# A nanobody against a Lactiplantibacillus sodium:proton antiporter

The surface this nanobody covered consisted of two short loops and the strands flanking them, a mix of small polar side chains and hydrophobic ones. It belonged to a sodium:proton antiporter from Lactiplantibacillus, and the sequence used may be just one domain of that protein. All structures here were computed, so every effect on binding is a prediction rather than a measurement.

Target sequence: MGVNSMLSLGIRPGLIASHTIVINDALSYQIRLSKLRLGPDVYRLDIRATTTLGRLTVSHAHYHNFATAQQAFNHQRHQLESH

Starting nanobody: QVQLVETGGGLVQAGGSLRLSCAASGRTFSLYSMAWFRQAPGTEREFVALILRDGSTLYADSVKGRFVISRDNDKNMAYLQMNSLKSEDTAIYYCGAASSSGRKSGDGFSRVAYWGQGTQVTVSS

Residues are numbered sequentially along each chain, without an antibody numbering scheme. One target loop comprised D25 and A26, and the other ran from T51 to G54, leading into the strand from R55 to S59. The nanobody's CDR3 reached both loops and the start of that strand, while CDR1, CDR2 and several framework residues covered the rest. Each mutant was built on the current lead, the best design up to that point, and compared with it.

Mutant 1. G108D and F109W, both in CDR3, lowered predicted affinity. G108 had made a backbone hydrogen bond with the target's R55, and F109 had only grazed the target's L53 and L56. The mutant could not be placed reliably on the target. Losing glycine's flexibility or adding a larger ring may have disturbed the loop, but the two effects could not be separated.

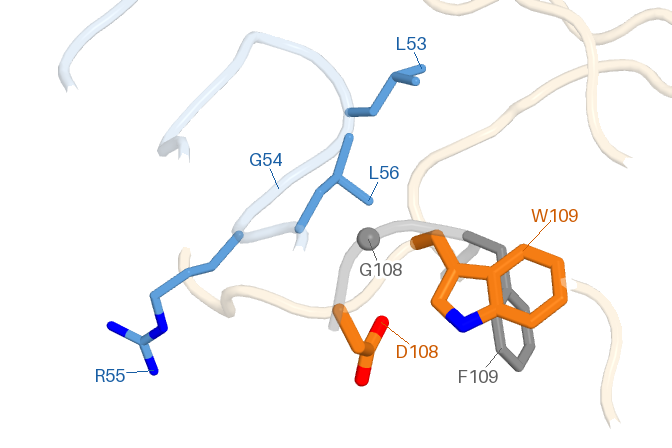
G108D and F109W laid onto the earlier pose near target L53, R55 and L56, with old side chains gray, new ones orange and target residues blue. Here and below, any dashes link polar atoms that lie close in one sampled model; the text counts only contacts that most of the models share.

Mutant 2. With R103S in CDR3, the modelled interface deteriorated. The arginine had hydrogen bonded to the backbone of the target's N24, paired backbone to backbone with D25, and lain against D25 through S28 and T50. Serine gave no trustworthy pose. A small polar side chain may have suited this spot poorly, though there were no new contacts to confirm that.

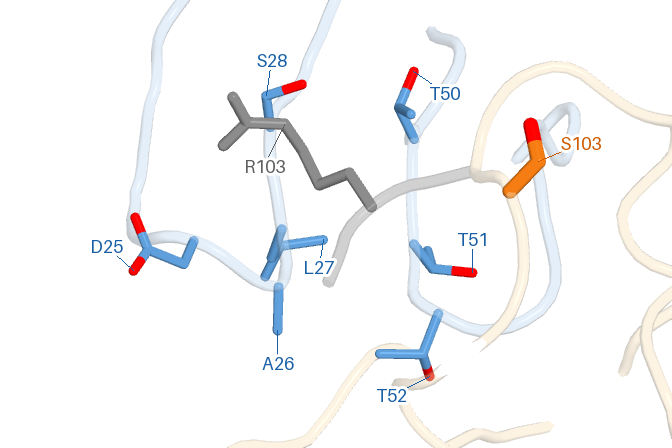
R103S laid onto the earlier pose, beside target D25 to S28 and T50 to T52.

Mutant 3. Predicted affinity was lower for S105N, also in CDR3. The serine had made no consistent contact with the target, yet asparagine left the binding pose uncertain. The contacts did not explain this, although an effect on the loop's shape was possible.

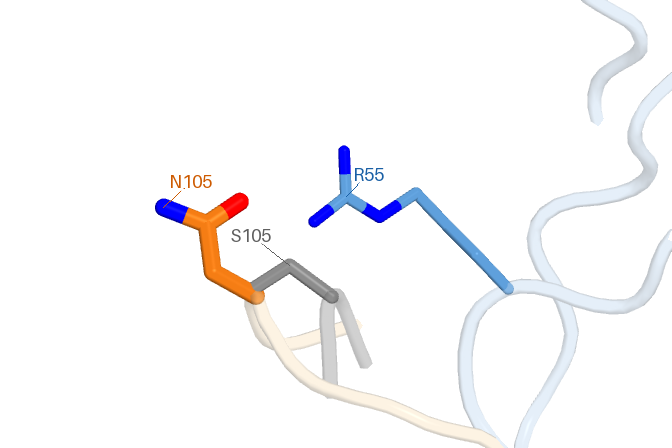
S105N shown with target R55.

Mutant 4. L50S, in CDR2, made the modelled interface deteriorate. The leucine had rested against T51 and L53 of the target, and with serine no dependable pose emerged. A short hydroxyl-bearing side chain probably could not replace leucine's hydrophobic reach toward this loop.

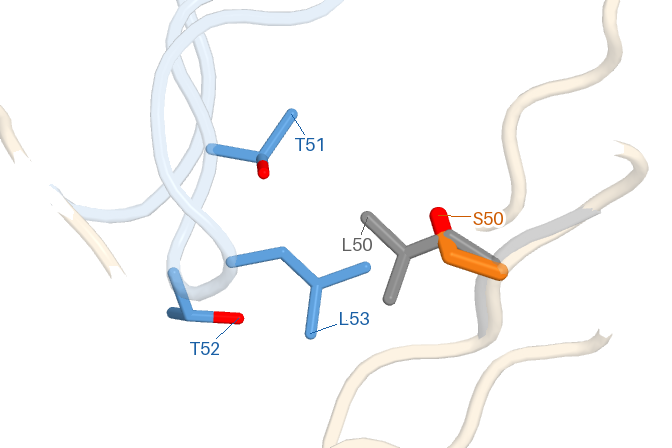
L50S laid onto the earlier pose, next to target T51, T52 and L53.

Mutant 5. Combining L58W in CDR2 with R111S in CDR3 gave lower predicted affinity. The binder's L58 had nestled against the target's Y29 and V58, while R111 had leaned on its L53. The mutant's placement was unresolved. Tryptophan may have been too bulky or serine too short, and neither was tested alone. The starting design remained the current lead.

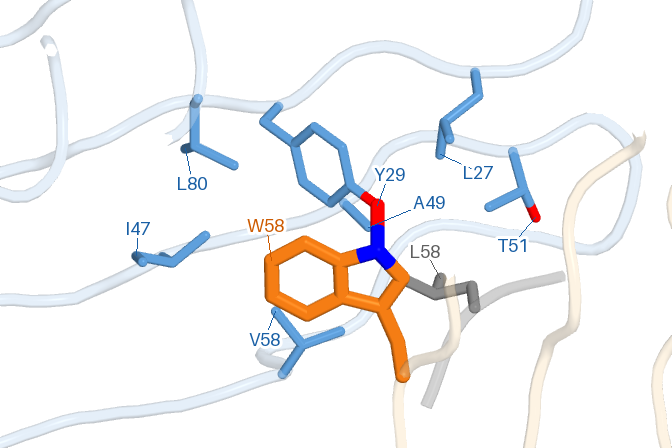
L58W among target L27, Y29, I47, A49, T51, V58 and L80.

Mutant 6. The modelled interface improved with the CDR3 pair G102R and K104V. Arginine, like the glycine before it, only brushed the two target loops, and valine kept lysine's backbone hydrogen bond to the target's T51. Elsewhere, the binder's A98 came to rest on the target's L53. Valine favors an extended backbone and might have steadied CDR3, but neither edit could be credited alone. Both were carried into the new lead.

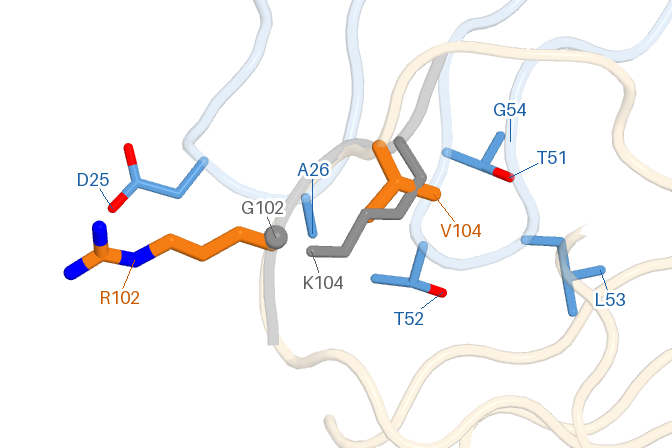
K104V and G102R near target D25, A26 and T51 to G54.

Mutant 7. L52Y in CDR2 raised predicted affinity. Leucine had scarcely reached the target's A26 and T52, whereas tyrosine packed against both and hydrogen bonded to the backbone of A26. Its ring and hydroxyl seemed well suited to spanning the two loops, offering a flat packing surface with a polar tip. This mutant became the current lead.

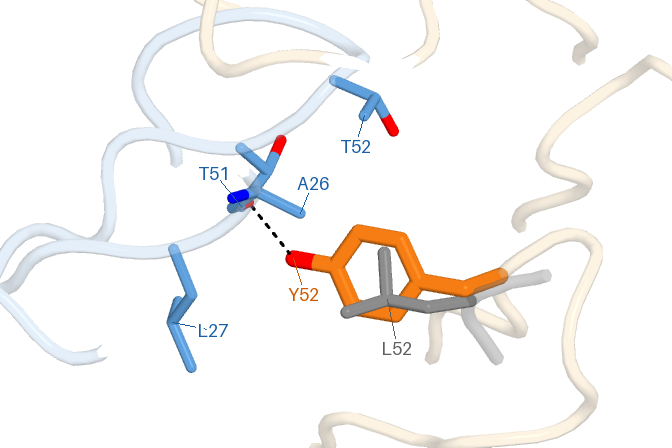
L52Y with target A26, L27, T51 and T52.

Mutant 8. V104Y in CDR3 lowered predicted affinity. Tyrosine preserved the backbone bond to the target's T51 and added packing on G54, while the binder's R111 lost its own contact with G54. The binder's F37, F47 and R103 picked up contacts with the target's L53, V58 and T51, respectively. The ring may have displaced R111, and the extra contacts did not add up to a better design.

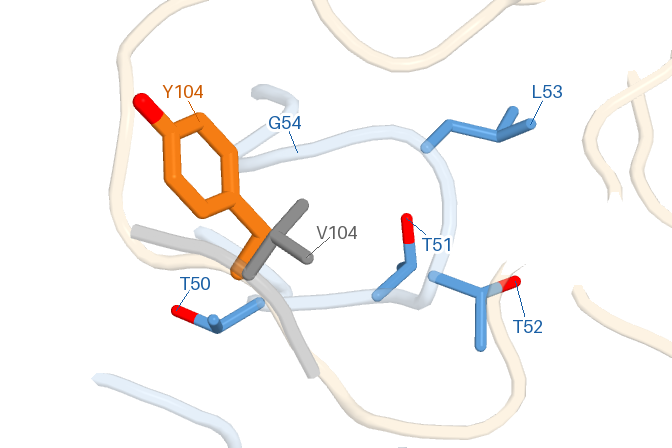
V104Y beside target T50 to G54.

Mutant 9. Predicted affinity was much lower after S100E in CDR3. In the current lead, this serine only skimmed the target's T52, and glutamate did no more. The binder's A98 lost its packing on the target's L53, while F47 gained some on the target's V58. A longer, charged side chain may have been hard to accommodate beside this uncharged loop, though the contacts hardly explained so large a drop.

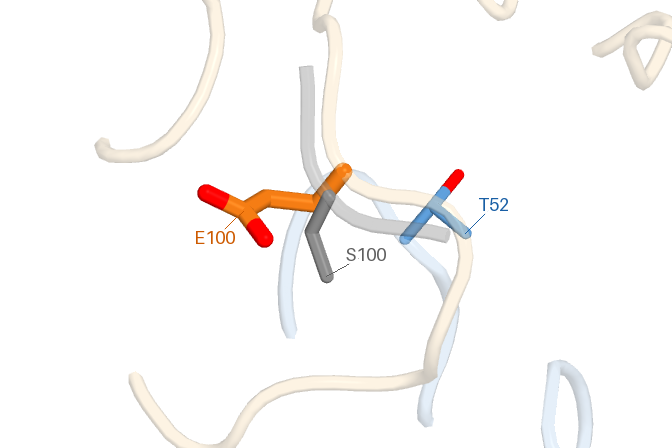
S100E next to target T52.

Mutant 10. With A98G in CDR3, the modelled interface improved. Alanine had packed against the target's L53. Glycine hardly touched it, but the binder's S33 in CDR1 now did. Removing the methyl group may have let the target leucine settle more comfortably into the nanobody. The edit was carried forward in the new lead.

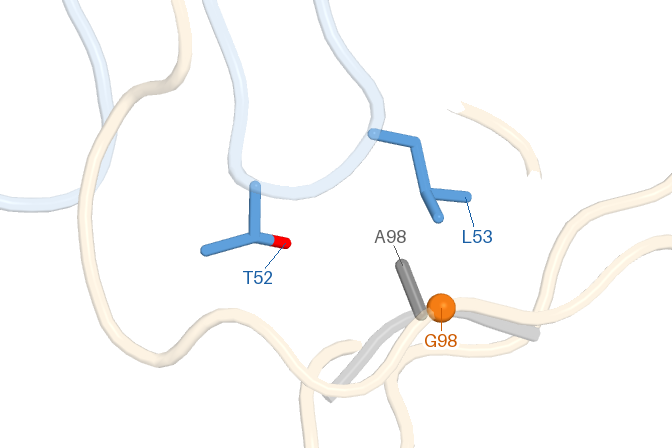
A98G near target T52 and L53.

Mutant 11. R103A left predicted affinity essentially unchanged. Alanine gave up the hydrogen bond to the target's N24 and the packing on D25, L27 and S28. It kept the backbone bond to D25 and sat against A26, T50 and T51. This suggested that the backbone pairing and a little nonpolar contact were enough here. Serine had fared worse, perhaps because of its polarity or because it was tried on the starting design. The current lead kept arginine.

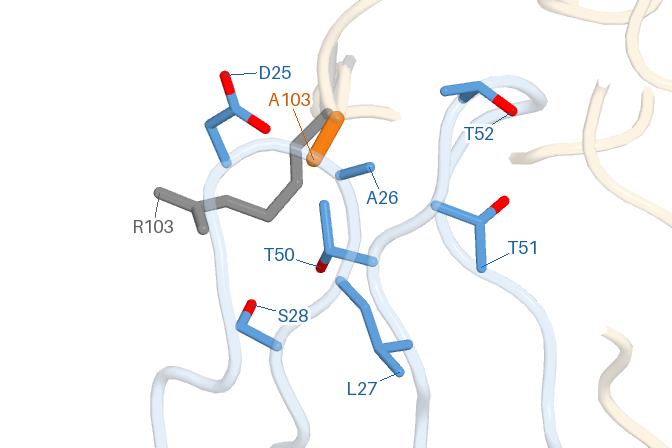
R103A with target D25 to S28 and T50 to T52.

Mutant 12. The modelled interface deteriorated sharply with L50V in CDR2. Leucine had been packed against the target's T51 and L53, and the valine mutant found no reliable pose. Valine is hydrophobic but shorter, and it branches closer to the backbone. Together with the serine result, this suggested that the site needed leucine's length and shape as well as a nonpolar surface.

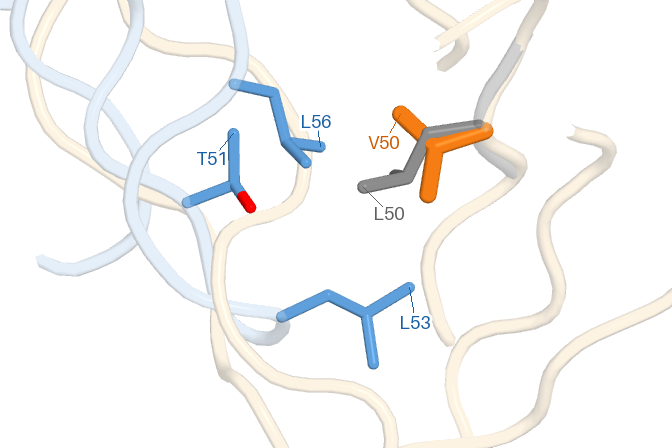
L50V laid onto the earlier pose, near target T51, L53 and L56.

Mutant 13. F29S in CDR1 made no real difference to predicted affinity. Neither side chain held a lasting contact with the target, which probably explained the tolerance. Elsewhere, the binder's Y32 packed on the target's T52, its Y52 hydrogen bonded to that threonine's backbone, and its R103 touched the target's T51. These additions brought no net gain, and the edit was not kept.

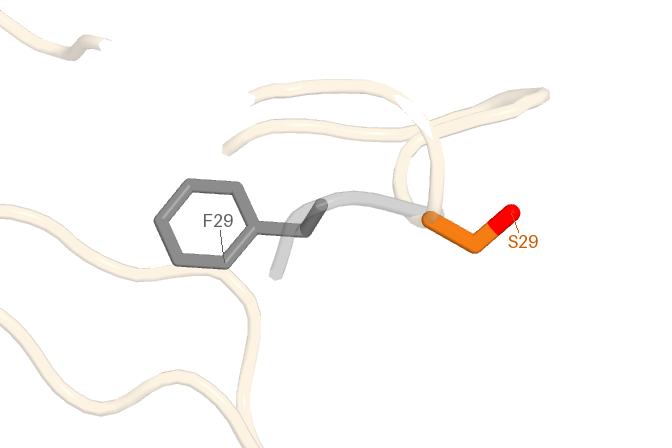
F29S, with the old binder laid onto the new pose and no target residue close enough to be drawn.

Mutant 14. For R103F, predicted affinity was lower. Phenylalanine retained the backbone bond to the target's D25 and packed on D25, A26, L27, T50 and T51, and the binder's S100 gained contact with the target's T52. Arginine's links to N24 and S28 disappeared, but alanine had lost those without penalty. More plausibly, a rigid ring fitted between the loops less well than a flexible chain or a methyl group.

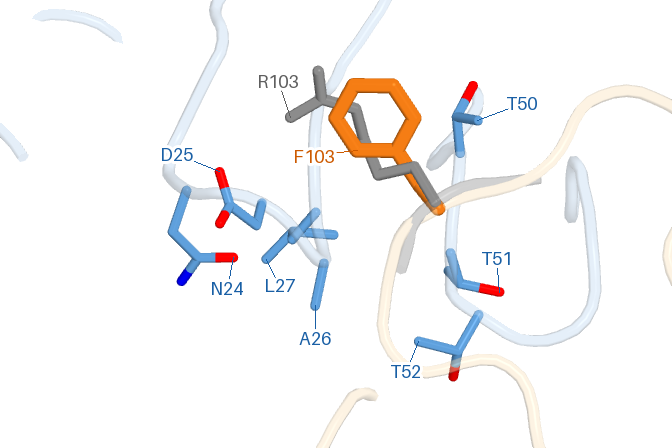
R103F among target N24 to L27 and T50 to T52.

Mutant 15. Pairing R103A with R111G in CDR3 left the modelled interface about as good as before. Alanine again kept the backbone bond to the target's D25 and packed on A26, T50 and T51. At binder position 111, arginine's packing on the target's G54 gave way to a backbone hydrogen bond between glycine and the target's L53. Neither arginine side chain appeared essential, but the current lead stood.

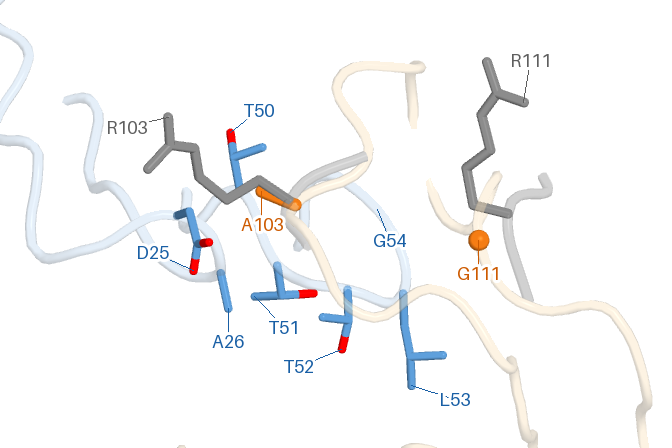
R103A and R111G near target D25, A26 and T50 to G54.

Mutant 16. Y59F in CDR2 together with R103G made predicted affinity far lower. Both rings at binder position 59 only grazed the target's V58, which the binder's F47 now packed against. Glycine at 103 kept the backbone bond to the target's D25 but lost the N24 bond and all of arginine's packing. That loss, along with a floppier loop, was a plausible cause, although the missing tyrosine hydroxyl could also have contributed.

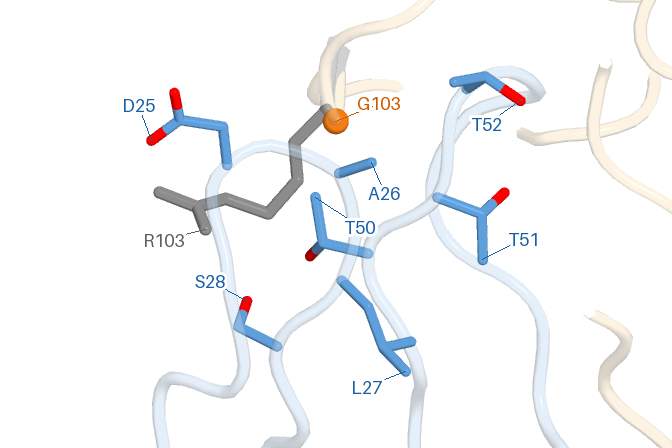
R103G beside target D25 to S28 and T50 to T52.

Mutant 17. With Y52R in CDR2 and G106S in CDR3, the modelled interface deteriorated severely. The tyrosine had bridged the target's A26 and T52 and bonded to the A26 backbone, while G106 had paired with the backbone of the target's R55. No credible pose was found for the mutant. Arginine may have been a poor substitute for the ring, or serine may have strained the loop, and the pair left open which mattered.

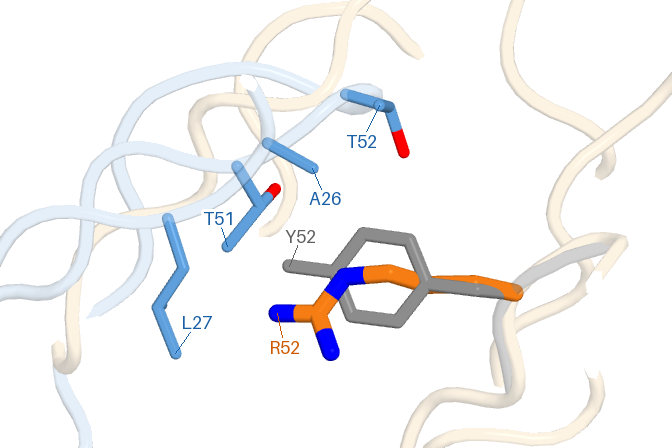
Y52R laid onto the earlier pose, with target A26, L27, T51 and T52.

The best design overall was mutant 10, carrying L52Y, A98G, G102R and K104V. Its predicted affinity was much higher than that of the starting nanobody, though the modelled interface was only moderately certain.

Final nanobody: QVQLVETGGGLVQAGGSLRLSCAASGRTFSLYSMAWFRQAPGTEREFVALIYRDGSTLYADSVKGRFVISRDNDKNMAYLQMNSLKSEDTAIYYCGAGSSSRRVSGDGFSRVAYWGQGTQVTVSS

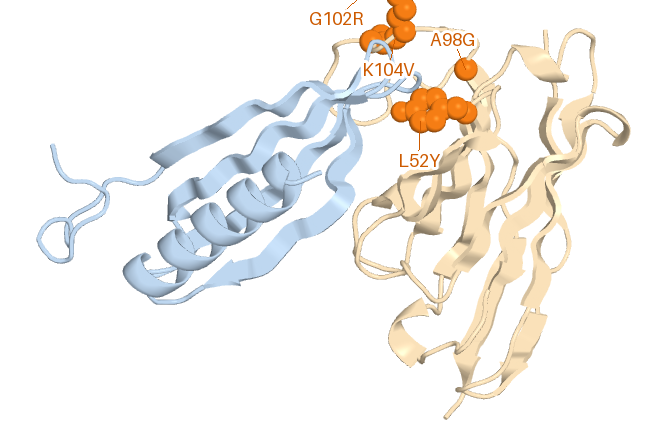
The final complex, with the target pale blue, the binder pale orange and the side chains that differ from the start as orange spheres.

The predictions favored a binder that closely enclosed the target's T51 to G54 loop and reached across to A26. On the nanobody, that meant leucine at 50 against the target's T51 and L53, tyrosine at 52 spanning the loops, and glycine at 98, apparently leaving room for L53. The binder's S33 and V112 also touched that leucine. Along the target's strands, the binder's F37 and F47 covered L56, its L58 met Y29 and V58, and its D61 and D107 made polar links to S59 and R55, respectively, though none of these was tested alone.

CDR3 held on largely through backbone hydrogen bonds, from binder positions 103, 104 and 106 to the target's D25, T51 and R55. The models favored arginine or alanine at 103 and valine over tyrosine at 104. They argued against shortening the binder's L50, against glutamate at 100, against serine or phenylalanine at 103, and against asparagine at 105. Replacing glycines 106 and 108, or introducing glycine at 103, also looked risky, though each was tried only alongside another edit. Throughout, fit appeared to matter more to predicted affinity than simply adding contacts.